Biochemist: The target is an anti-sigma factor antagonist from a Phycisphaerae bacterium: MTKMLQVDEVGGVIEVGFLEKNILDESNIQQVGEELNAAVEGKPTPQLILDFGNVEHLSSAALGILITMNNRVKDVGGKMCLANIRPQIFEIFKITKLDRIFTVHETAKAAREDLN

The starting binder is a nanobody, numbered sequentially along its chain: QVQLAESGGGLVQAGGSLRLSCAASGRLSSFLQMGWFRQAPGKERDFVAGIIIVISETYYADSVKGRFTITRDNYKNTLYLQMDSLKPEDTAVYYCKGLRYDAYDGEVYDVWGQGTLVTVSS

The two are predicted to dock like this:
Amino acid sequence: MTKMLQVDEVGGVIEVGFLEKNILDESNIQQVGEELNAAVEGKPTPQLILDFGNVEHLSSAALGILITMNNRVKDVGGKMCLANIRPQIFEIFKITKLDRIFTVHETAKAAREDLN
Amino acid sequence: QVQLAESGGGLVQAGGSLRLSCAASGRLSSFLQMGWFRQAPGKERDFVAGIIIVISETYYADSVKGRFTITRDNYKNTLYLQMDSLKPEDTAVYYCKGLRYDAYDGEVYDVWGQGTLVTVSS
């Protein structure tokens, strides 16, 4: 199993980065979902930042996993923010109306400020 | 390249029903959106109904709201258009469209089916 995410907790916020530039195949997308679930395991109200700064290519198949995680976090009173999404990738968020569902910031710093 | 194939068109009396099928050669989840368009003789191709795949949000042209319904079968990779209370003005060639994203070049592009004819007689 290739590790897909770098997970760090700083000041009560879980910051998640992607170790791979290309999030394209189904096994890697499933692995991302498993690692996200593990990152929030045991947290009563997780505060989560997903930093897409290293992501150059994202399959539209990954969108479902992000929706599932967002709902899980929201259901327990936590919050999930997305940051550093490249403009070409962000277009698929707009096309699928996910820009209305996710909290998206240009930078991880802005995302952290929103969570505080 | 994912392909779309429509079926289920035919002749039906006004007030009747038909179900159109759009079979994809790949997974429906690979589309950002899918939908149905129609073209009556001498007219432009008009939007009928659409769906944002990942959130399952459907939307309809005003002329078909309450009469037409999109459904899907992810196992069969098929999108359906249930058409009820058909009227002669629904007579058209119906096309299935899928909107795809190429993650490498960042391009969004359309995939169209060949069309299926629906004729509604009085």

Structural biologist: Every structure and change in binding here is predicted by a model, not measured.

Biochemist: In the binder's CDR3, Tyr101 rests against target Ile92, and the Ala103 backbone hydrogen-bonds to target His57. Does Tyr101→Leu/Ala103→Leu improve affinity?

Structural biologist: No, predicted affinity drops sharply, and the binder has no reliable placement. Losing the aromatic ring or crowding position 103 could be responsible.

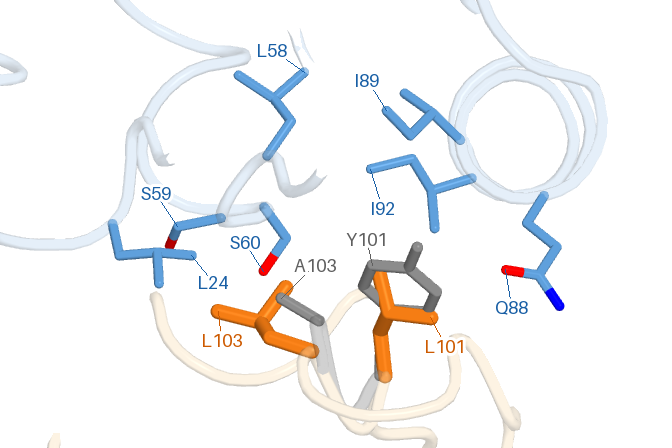
Tyr101→Leu/Ala103→Leu is overlaid on the earlier pose near target Ser59 and Ile92, with old side chains gray, new ones orange and target residues blue. Dashes in these pictures mark polar contacts in a single prediction; the text counts only contacts that most of the models share.

Biochemist: Binder Ile55 grazes target Ile67, Thr96, Lys97, Leu98 and Ile101, while binder Val108 brushes target Ile95. How would Ile55→Phe/Val108→Trp fare?

Structural biologist: Likely far worse than the starting design. No convincing complex emerges, perhaps because these lightly engaged positions lack room for large rings.

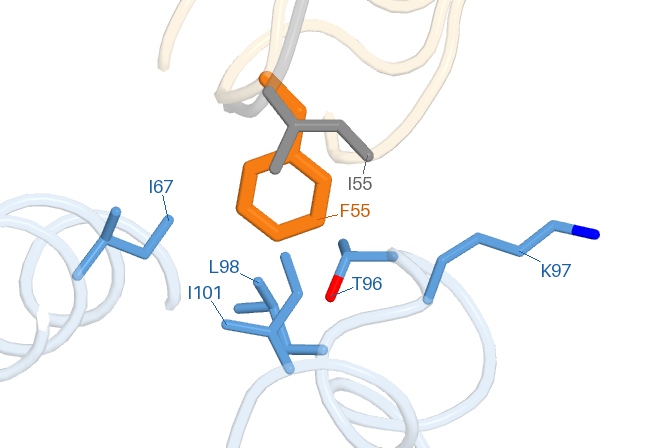
Ile55→Phe is overlaid on the earlier pose beside target Ile67, Leu98 and Ile101.

Biochemist: Binder Tyr104 lies against target Leu24, next to Ala103 and its backbone bond. Does Ala103→Val/Tyr104→His reduce affinity?

Structural biologist: Yes, predicted affinity falls steeply, and the binding mode is uncertain. Valine branches close to the backbone and may disturb that bond, while histidine offers less nonpolar surface.

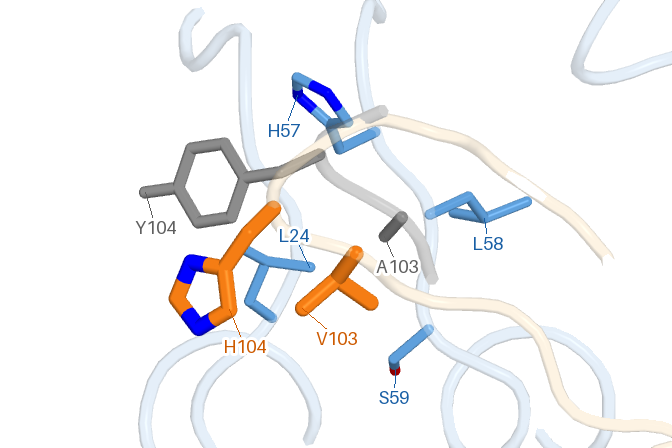
Ala103→Val/Tyr104→His appears with target Leu24, His57 and Ser59.

Biochemist: Tyr101→Phe/Tyr104→Glu replaces the tyrosines touching target Ile92 and Leu24, respectively. Does affinity improve?

Structural biologist: No, it is expected to drop a long way, with no dependable pose. Glutamate's charge would suit a leucine neighbor poorly, though the missing hydroxyl at 101 may also matter.

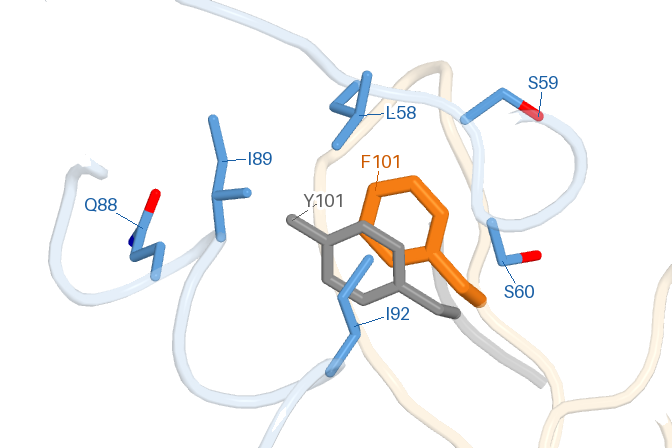
Tyr101→Phe is superimposed on the earlier pose near target Gln88, Ile89 and Ile92.

Biochemist: Binder Gln33 hydrogen-bonds to the backbone of target Ile95, the residue that binder Val108 skims. How would Gln33→Lys/Val108→Lys compare?

Structural biologist: Likely better, and it becomes the running best. Both lysines contact target Ile95, and Lys108 also meets target Ile92 and forms a salt bridge with Glu91. Lysine probably suits this helix because its hydrocarbon stem covers nonpolar surface while its charged tip reaches the acid. Neither mutation can take sole credit.

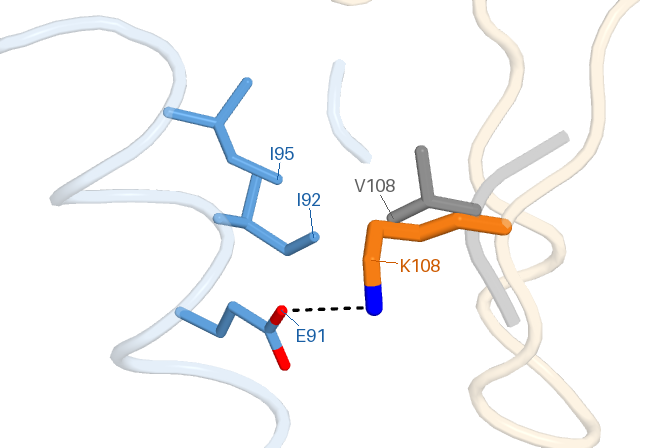
Val108→Lys is shown with target Glu91, Ile92 and Ile95.

Biochemist: In CDR1, Leu32 sits against target Ile92, Ile95 and Thr96, sharing Ile92 with binder Tyr101. Does Leu32→Phe/Tyr101→Pro weaken binding?

Structural biologist: Yes, modelled binding weakens, and the pose shifts. Phe32 meets target Leu63, Ile67, Thr96 and Leu98, while Pro101 takes over Leu32's former partners. Binder Ile52 loses target Thr96 and Lys97, and binder Val54 trades target Leu63 for Ser60 and Gly64. The rearranged loops apparently fit less well.

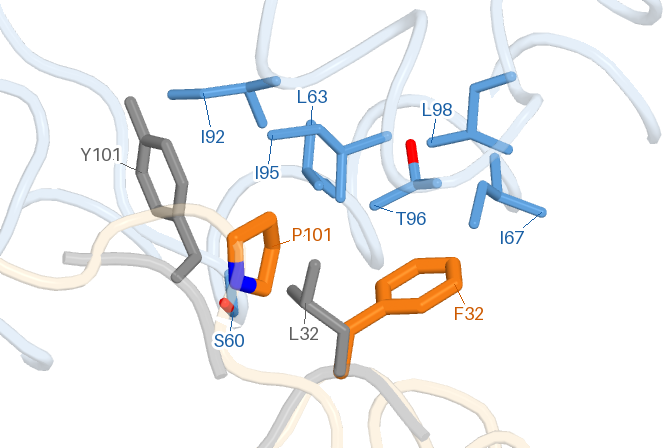
Leu32→Phe/Tyr101→Pro is shown near target Leu63, Ile92 and Thr96, with the old binder laid onto the new pose.

Biochemist: Binder Ser30 just reaches target Ser60, and binder Gly106 has no consistent partner. Does Ser30→Asp/Gly106→Leu raise affinity?

Structural biologist: Yes, predicted affinity rises, and both mutations join the lysines in the running best. Leu106 leans on target His57, binder Tyr104 regains contact with target Leu24, and Asp30 stays marginal. The added CDR3 packing is a plausible cause, although aspartate could contribute.

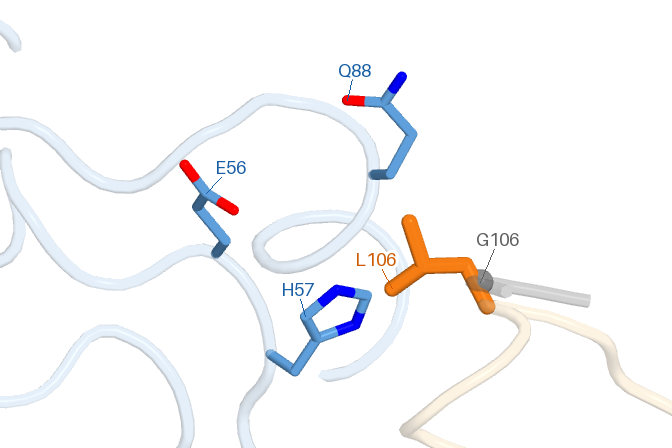
Gly106→Leu appears beside target Glu56, His57 and Gln88.

Biochemist: Binder Ala103 now touches target Ser59 as well as bonding to His57, and binder Lys108 engages target Glu91, Ile92 and Ile95. How would Ala103→Ile/Lys108→Arg fare?

Structural biologist: Likely far worse than the running best. Ile103 keeps alanine's contacts and adds target Leu24, but Arg108 retains only target Ile95. Binder Leu32 also loses target Ile92, and binder Tyr104 its backbone bond to target His57. These losses seem to outweigh new contacts with target Gln88. Keeping a charge doesn't guarantee keeping a salt bridge.

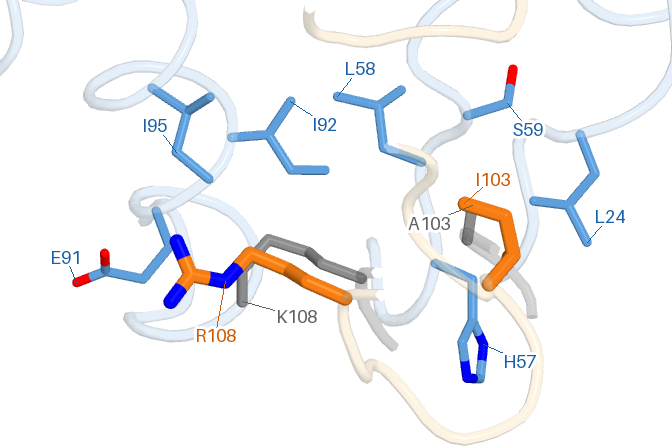
Ala103→Ile/Lys108→Arg is drawn with target Leu24, His57, Glu91 and Ile95.

Biochemist: Binder Phe31 makes no stable contact, whereas Leu32 covers target Ile92, Ile95 and Thr96. Does swapping them, Phe31→Leu/Leu32→Phe, lower affinity?

Structural biologist: Yes, computed affinity is much lower, with no trustworthy pose. Phenylalanine may fit leucine's site badly, and position 31 might help shape the loop.

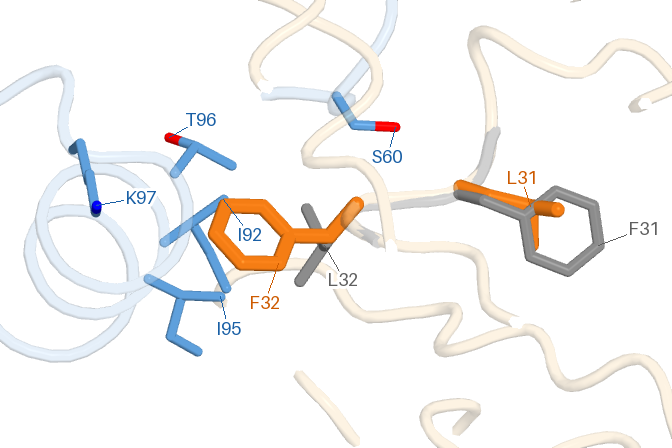
Phe31→Leu/Leu32→Phe is overlaid on the earlier pose by target Ile92, Ile95 and Thr96.

Biochemist: Leu32→Ile/Val54→Thr changes that same leucine and a CDR2 valine nestled against target Leu63, Ile67, Thr96 and Leu98. Does binding strengthen?

Structural biologist: No, it is predicted to weaken greatly, and the binder's position is unresolved. Both mutations roughly preserve size, so altered branching at 32 or a hydroxyl in a largely hydrophobic patch may be the cost.

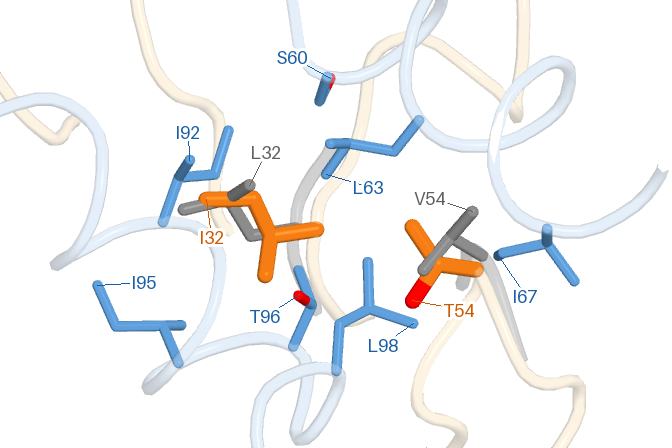
Leu32→Ile/Val54→Thr is shown among target Leu63, Ile67, Ile92 and Leu98.

Biochemist: Binder Tyr104 touches target Leu24 and makes a backbone bond to target His57, while binder Asp105 has no regular contact. How would Tyr104→Arg/Asp105→Arg do?

Structural biologist: Likely better, so both are carried forward. Arg104 keeps the same interactions, and Arg105 finds no lasting partner, so the contacts don't explain the gain. Added positive charge might complement the target's acidic residues at a distance.

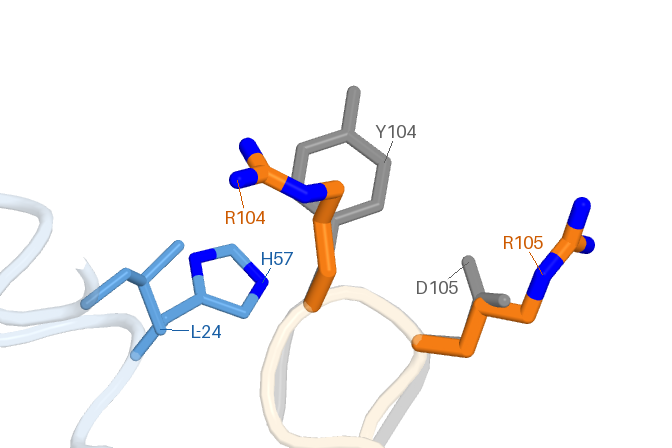
Tyr104→Arg/Asp105→Arg appears with target Leu24 and His57.

Biochemist: In CDR2, Ile52 lies on target Thr96 and Lys97, and Val54 on target Leu63, Ile67 and Thr96. Does Ile52→Glu/Val54→Ile reduce affinity?

Structural biologist: Yes, predicted affinity decreases markedly. Ile54 still packs, now against target Ser60, Leu63, Thr96 and Leu98, but Glu52 hardly reaches the surface, and binder Glu57 loses its salt bridge to target Lys97. A second acid near that lysine may sacrifice packing and upset the existing pair.

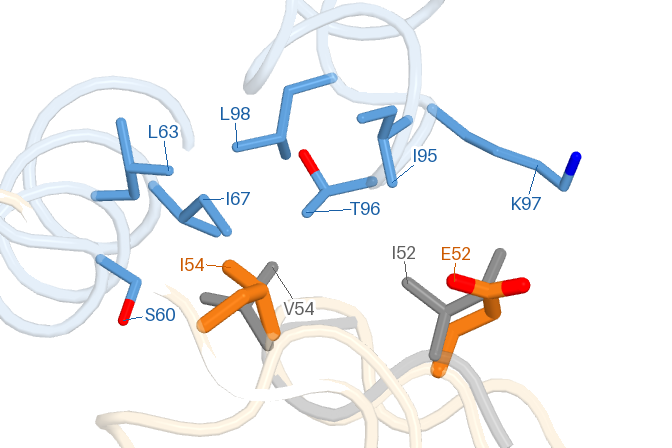
Ile52→Glu/Val54→Ile is drawn with target Leu63, Thr96, Lys97 and Leu98.

Biochemist: Binder Arg27 forms a salt bridge with target Glu26, and binder Ile52 still covers target Thr96 and Lys97. Does Arg27→His/Ile52→Arg improve affinity?

Structural biologist: No, computed affinity falls heavily, leaving no credible pose. Histidine, shorter and mostly neutral, probably can't maintain the bridge, and Arg52 could repel target Lys97.

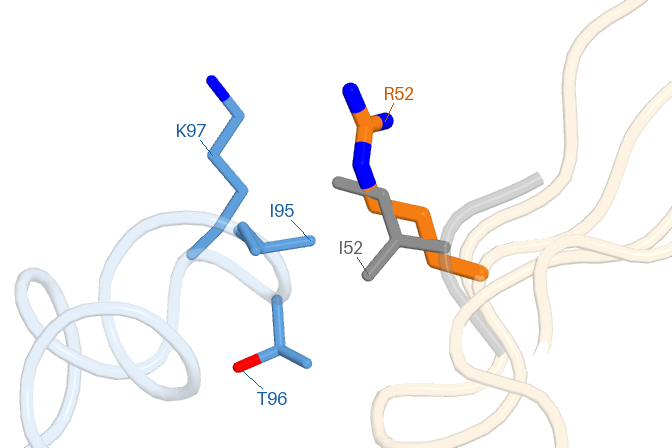
Ile52→Arg is shown beside target Ile95, Thr96 and Lys97.

Biochemist: Binder Asp30 grazes target Ser60, and binder Tyr101 contacts target Ile92. How would Asp30→Tyr/Tyr101→Leu compare?

Structural biologist: Likely worse than the running best. Tyr30 makes a backbone hydrogen bond to target Ser60 and touches Ala61 beside it, while Leu101 keeps target Ile92. However, binder Lys108 loses its bridge to target Glu91, which may cost more than the additions provide.

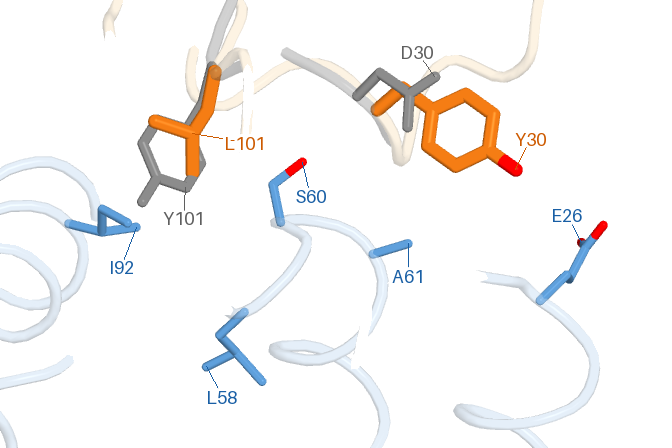
Asp30→Tyr/Tyr101→Leu appears with target Ser60, Ala61 and Ile92.

Biochemist: Binder Lys33 rests on target Ile95, and binder Arg104 engages target Leu24 and His57. Does Lys33→Arg/Arg104→Trp weaken binding?

Structural biologist: No, predicted affinity is about steady, and the running best stays. Both keep the old contacts, with Arg33 adding a hydrogen bond to the target's Ile95 backbone and Trp104 adding packing against target His57. The positions seem to accept these large alternatives, though opposing effects could cancel.

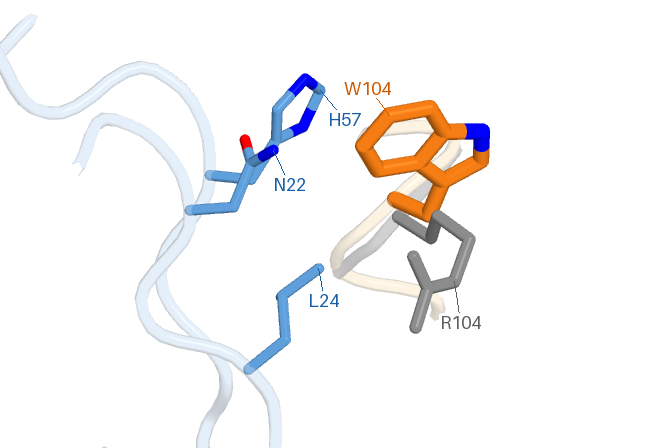
Arg104→Trp is drawn near target Asn22, Leu24 and His57.

Biochemist: Leu32→Ala/Glu57→Gln alters the leucine on target Ile92, Ile95 and Thr96 and the glutamate paired with target Lys97. Does affinity rise?

Structural biologist: No, it is expected to plunge, and no clear binding mode remains. Alanine removes most of the hydrophobic side chain and glutamine removes the charge, so two anchors are probably weakened at once.

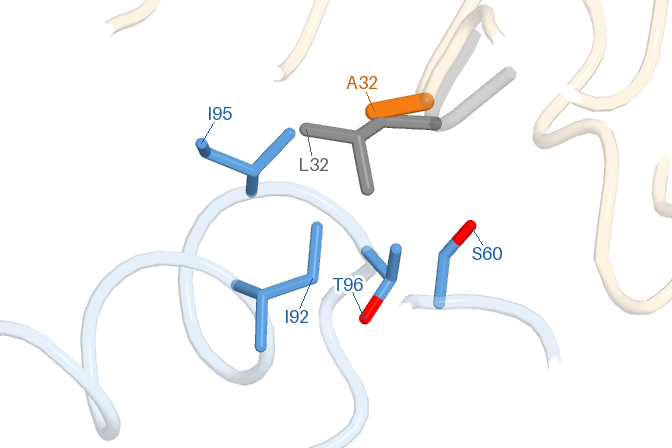
Leu32→Ala is shown with target Ile92, Ile95 and Thr96.

Biochemist: With binder Ile52 on target Thr96 and Lys97, and binder Tyr101 on target Ile92, how would Ile52→Trp/Tyr101→Asp fare?

Structural biologist: Likely far worse, with a pose too uncertain to interpret. Tryptophan may be too bulky, and aspartate would bring a charge against nonpolar surface.

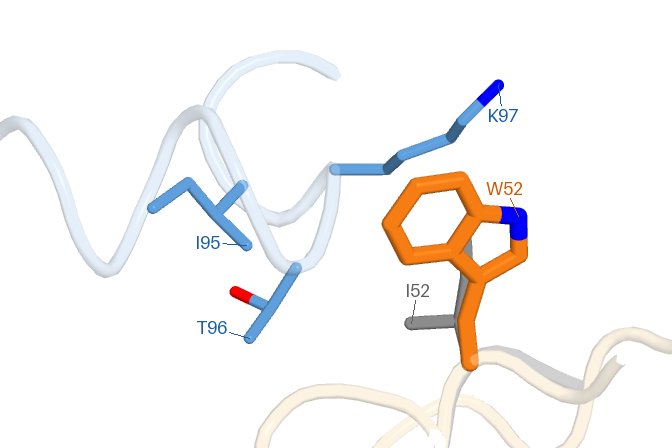
Ile52→Trp appears beside target Ile95, Thr96 and Lys97.

Biochemist: Binder Ala103 touches target Ser59, while binder Arg104 has its contact with target Leu24 and backbone bond to His57. Does Ala103→Tyr/Arg104→Gln reduce affinity?

Structural biologist: Yes, modelled affinity decreases sharply. Tyr103 contacts target Leu24, Leu58 and Ser59 and hydrogen-bonds with His57 and Ser60. But Gln104 disengages, binder Leu32 and Lys108 both lose target Ile92, and the bridge to target Glu91 breaks. Bulk at 103 may lever the binder away from that helix.

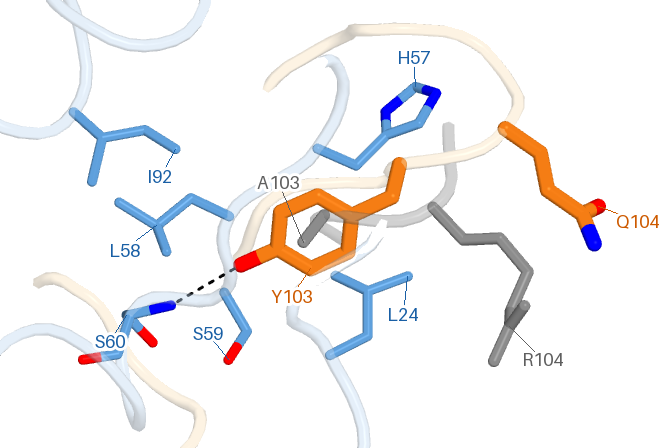
Ala103→Tyr/Arg104→Gln is drawn with target Leu24, His57, Ser59 and Ile92.

Biochemist: Which design comes out best overall?

Structural biologist: The one carrying Ser30→Asp/Gln33→Lys/Tyr104→Arg/Asp105→Arg/Gly106→Leu/Val108→Lys. It is predicted to bind far better than the start, with a confidently modelled interface: QVQLAESGGGLVQAGGSLRLSCAASGRLSDFLKMGWFRQAPGKERDFVAGIIIVISETYYADSVKGRFTITRDNYKNTLYLQMDSLKPEDTAVYYCKGLRYDARRLEKYDVWGQGTLVTVSS

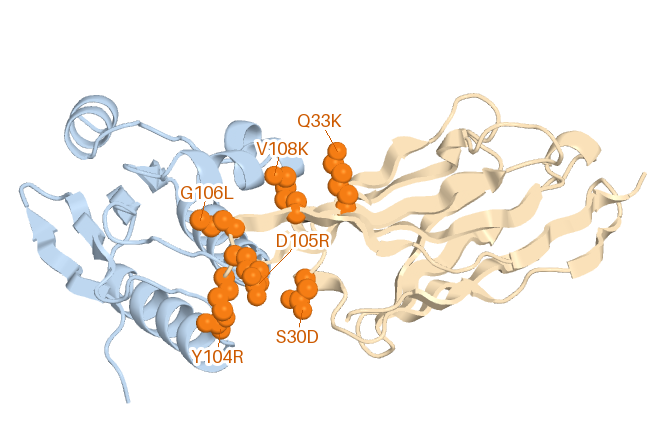
The whole final complex shows the target in pale blue and the binder in pale orange, with mutated side chains as orange spheres.

Biochemist: What does this target want from a binder?

Structural biologist: The predictions favor a closely fitted hydrophobic center. Binder Leu32 and Tyr101 cover the target helix around Ile92, while the binder's aliphatic Ile52, Val54 and Ile55 cover target Leu63, Ile67, Thr96, Lys97 and Ile101. Salt bridges accompany that packing, from binder Arg27, Glu57 and Lys108 to target Glu26, Lys97 and Glu91, respectively.

They also favor a long, positive side chain at binder position 33 over target Ile95, a large one such as arginine or tryptophan at 104 against target Leu24, and leucine at 106 against target His57 and Gln88. Binder position 103 seems best left as alanine, since every trial enlarging it comes out far worse.

They argue against reshaping the binder's Leu32, Val54 or Tyr101, putting charge or bulk at 52, and trading a salt bridge for extra contacts elsewhere. Because the mutations all come in pairs, each preference at a single position remains an inference.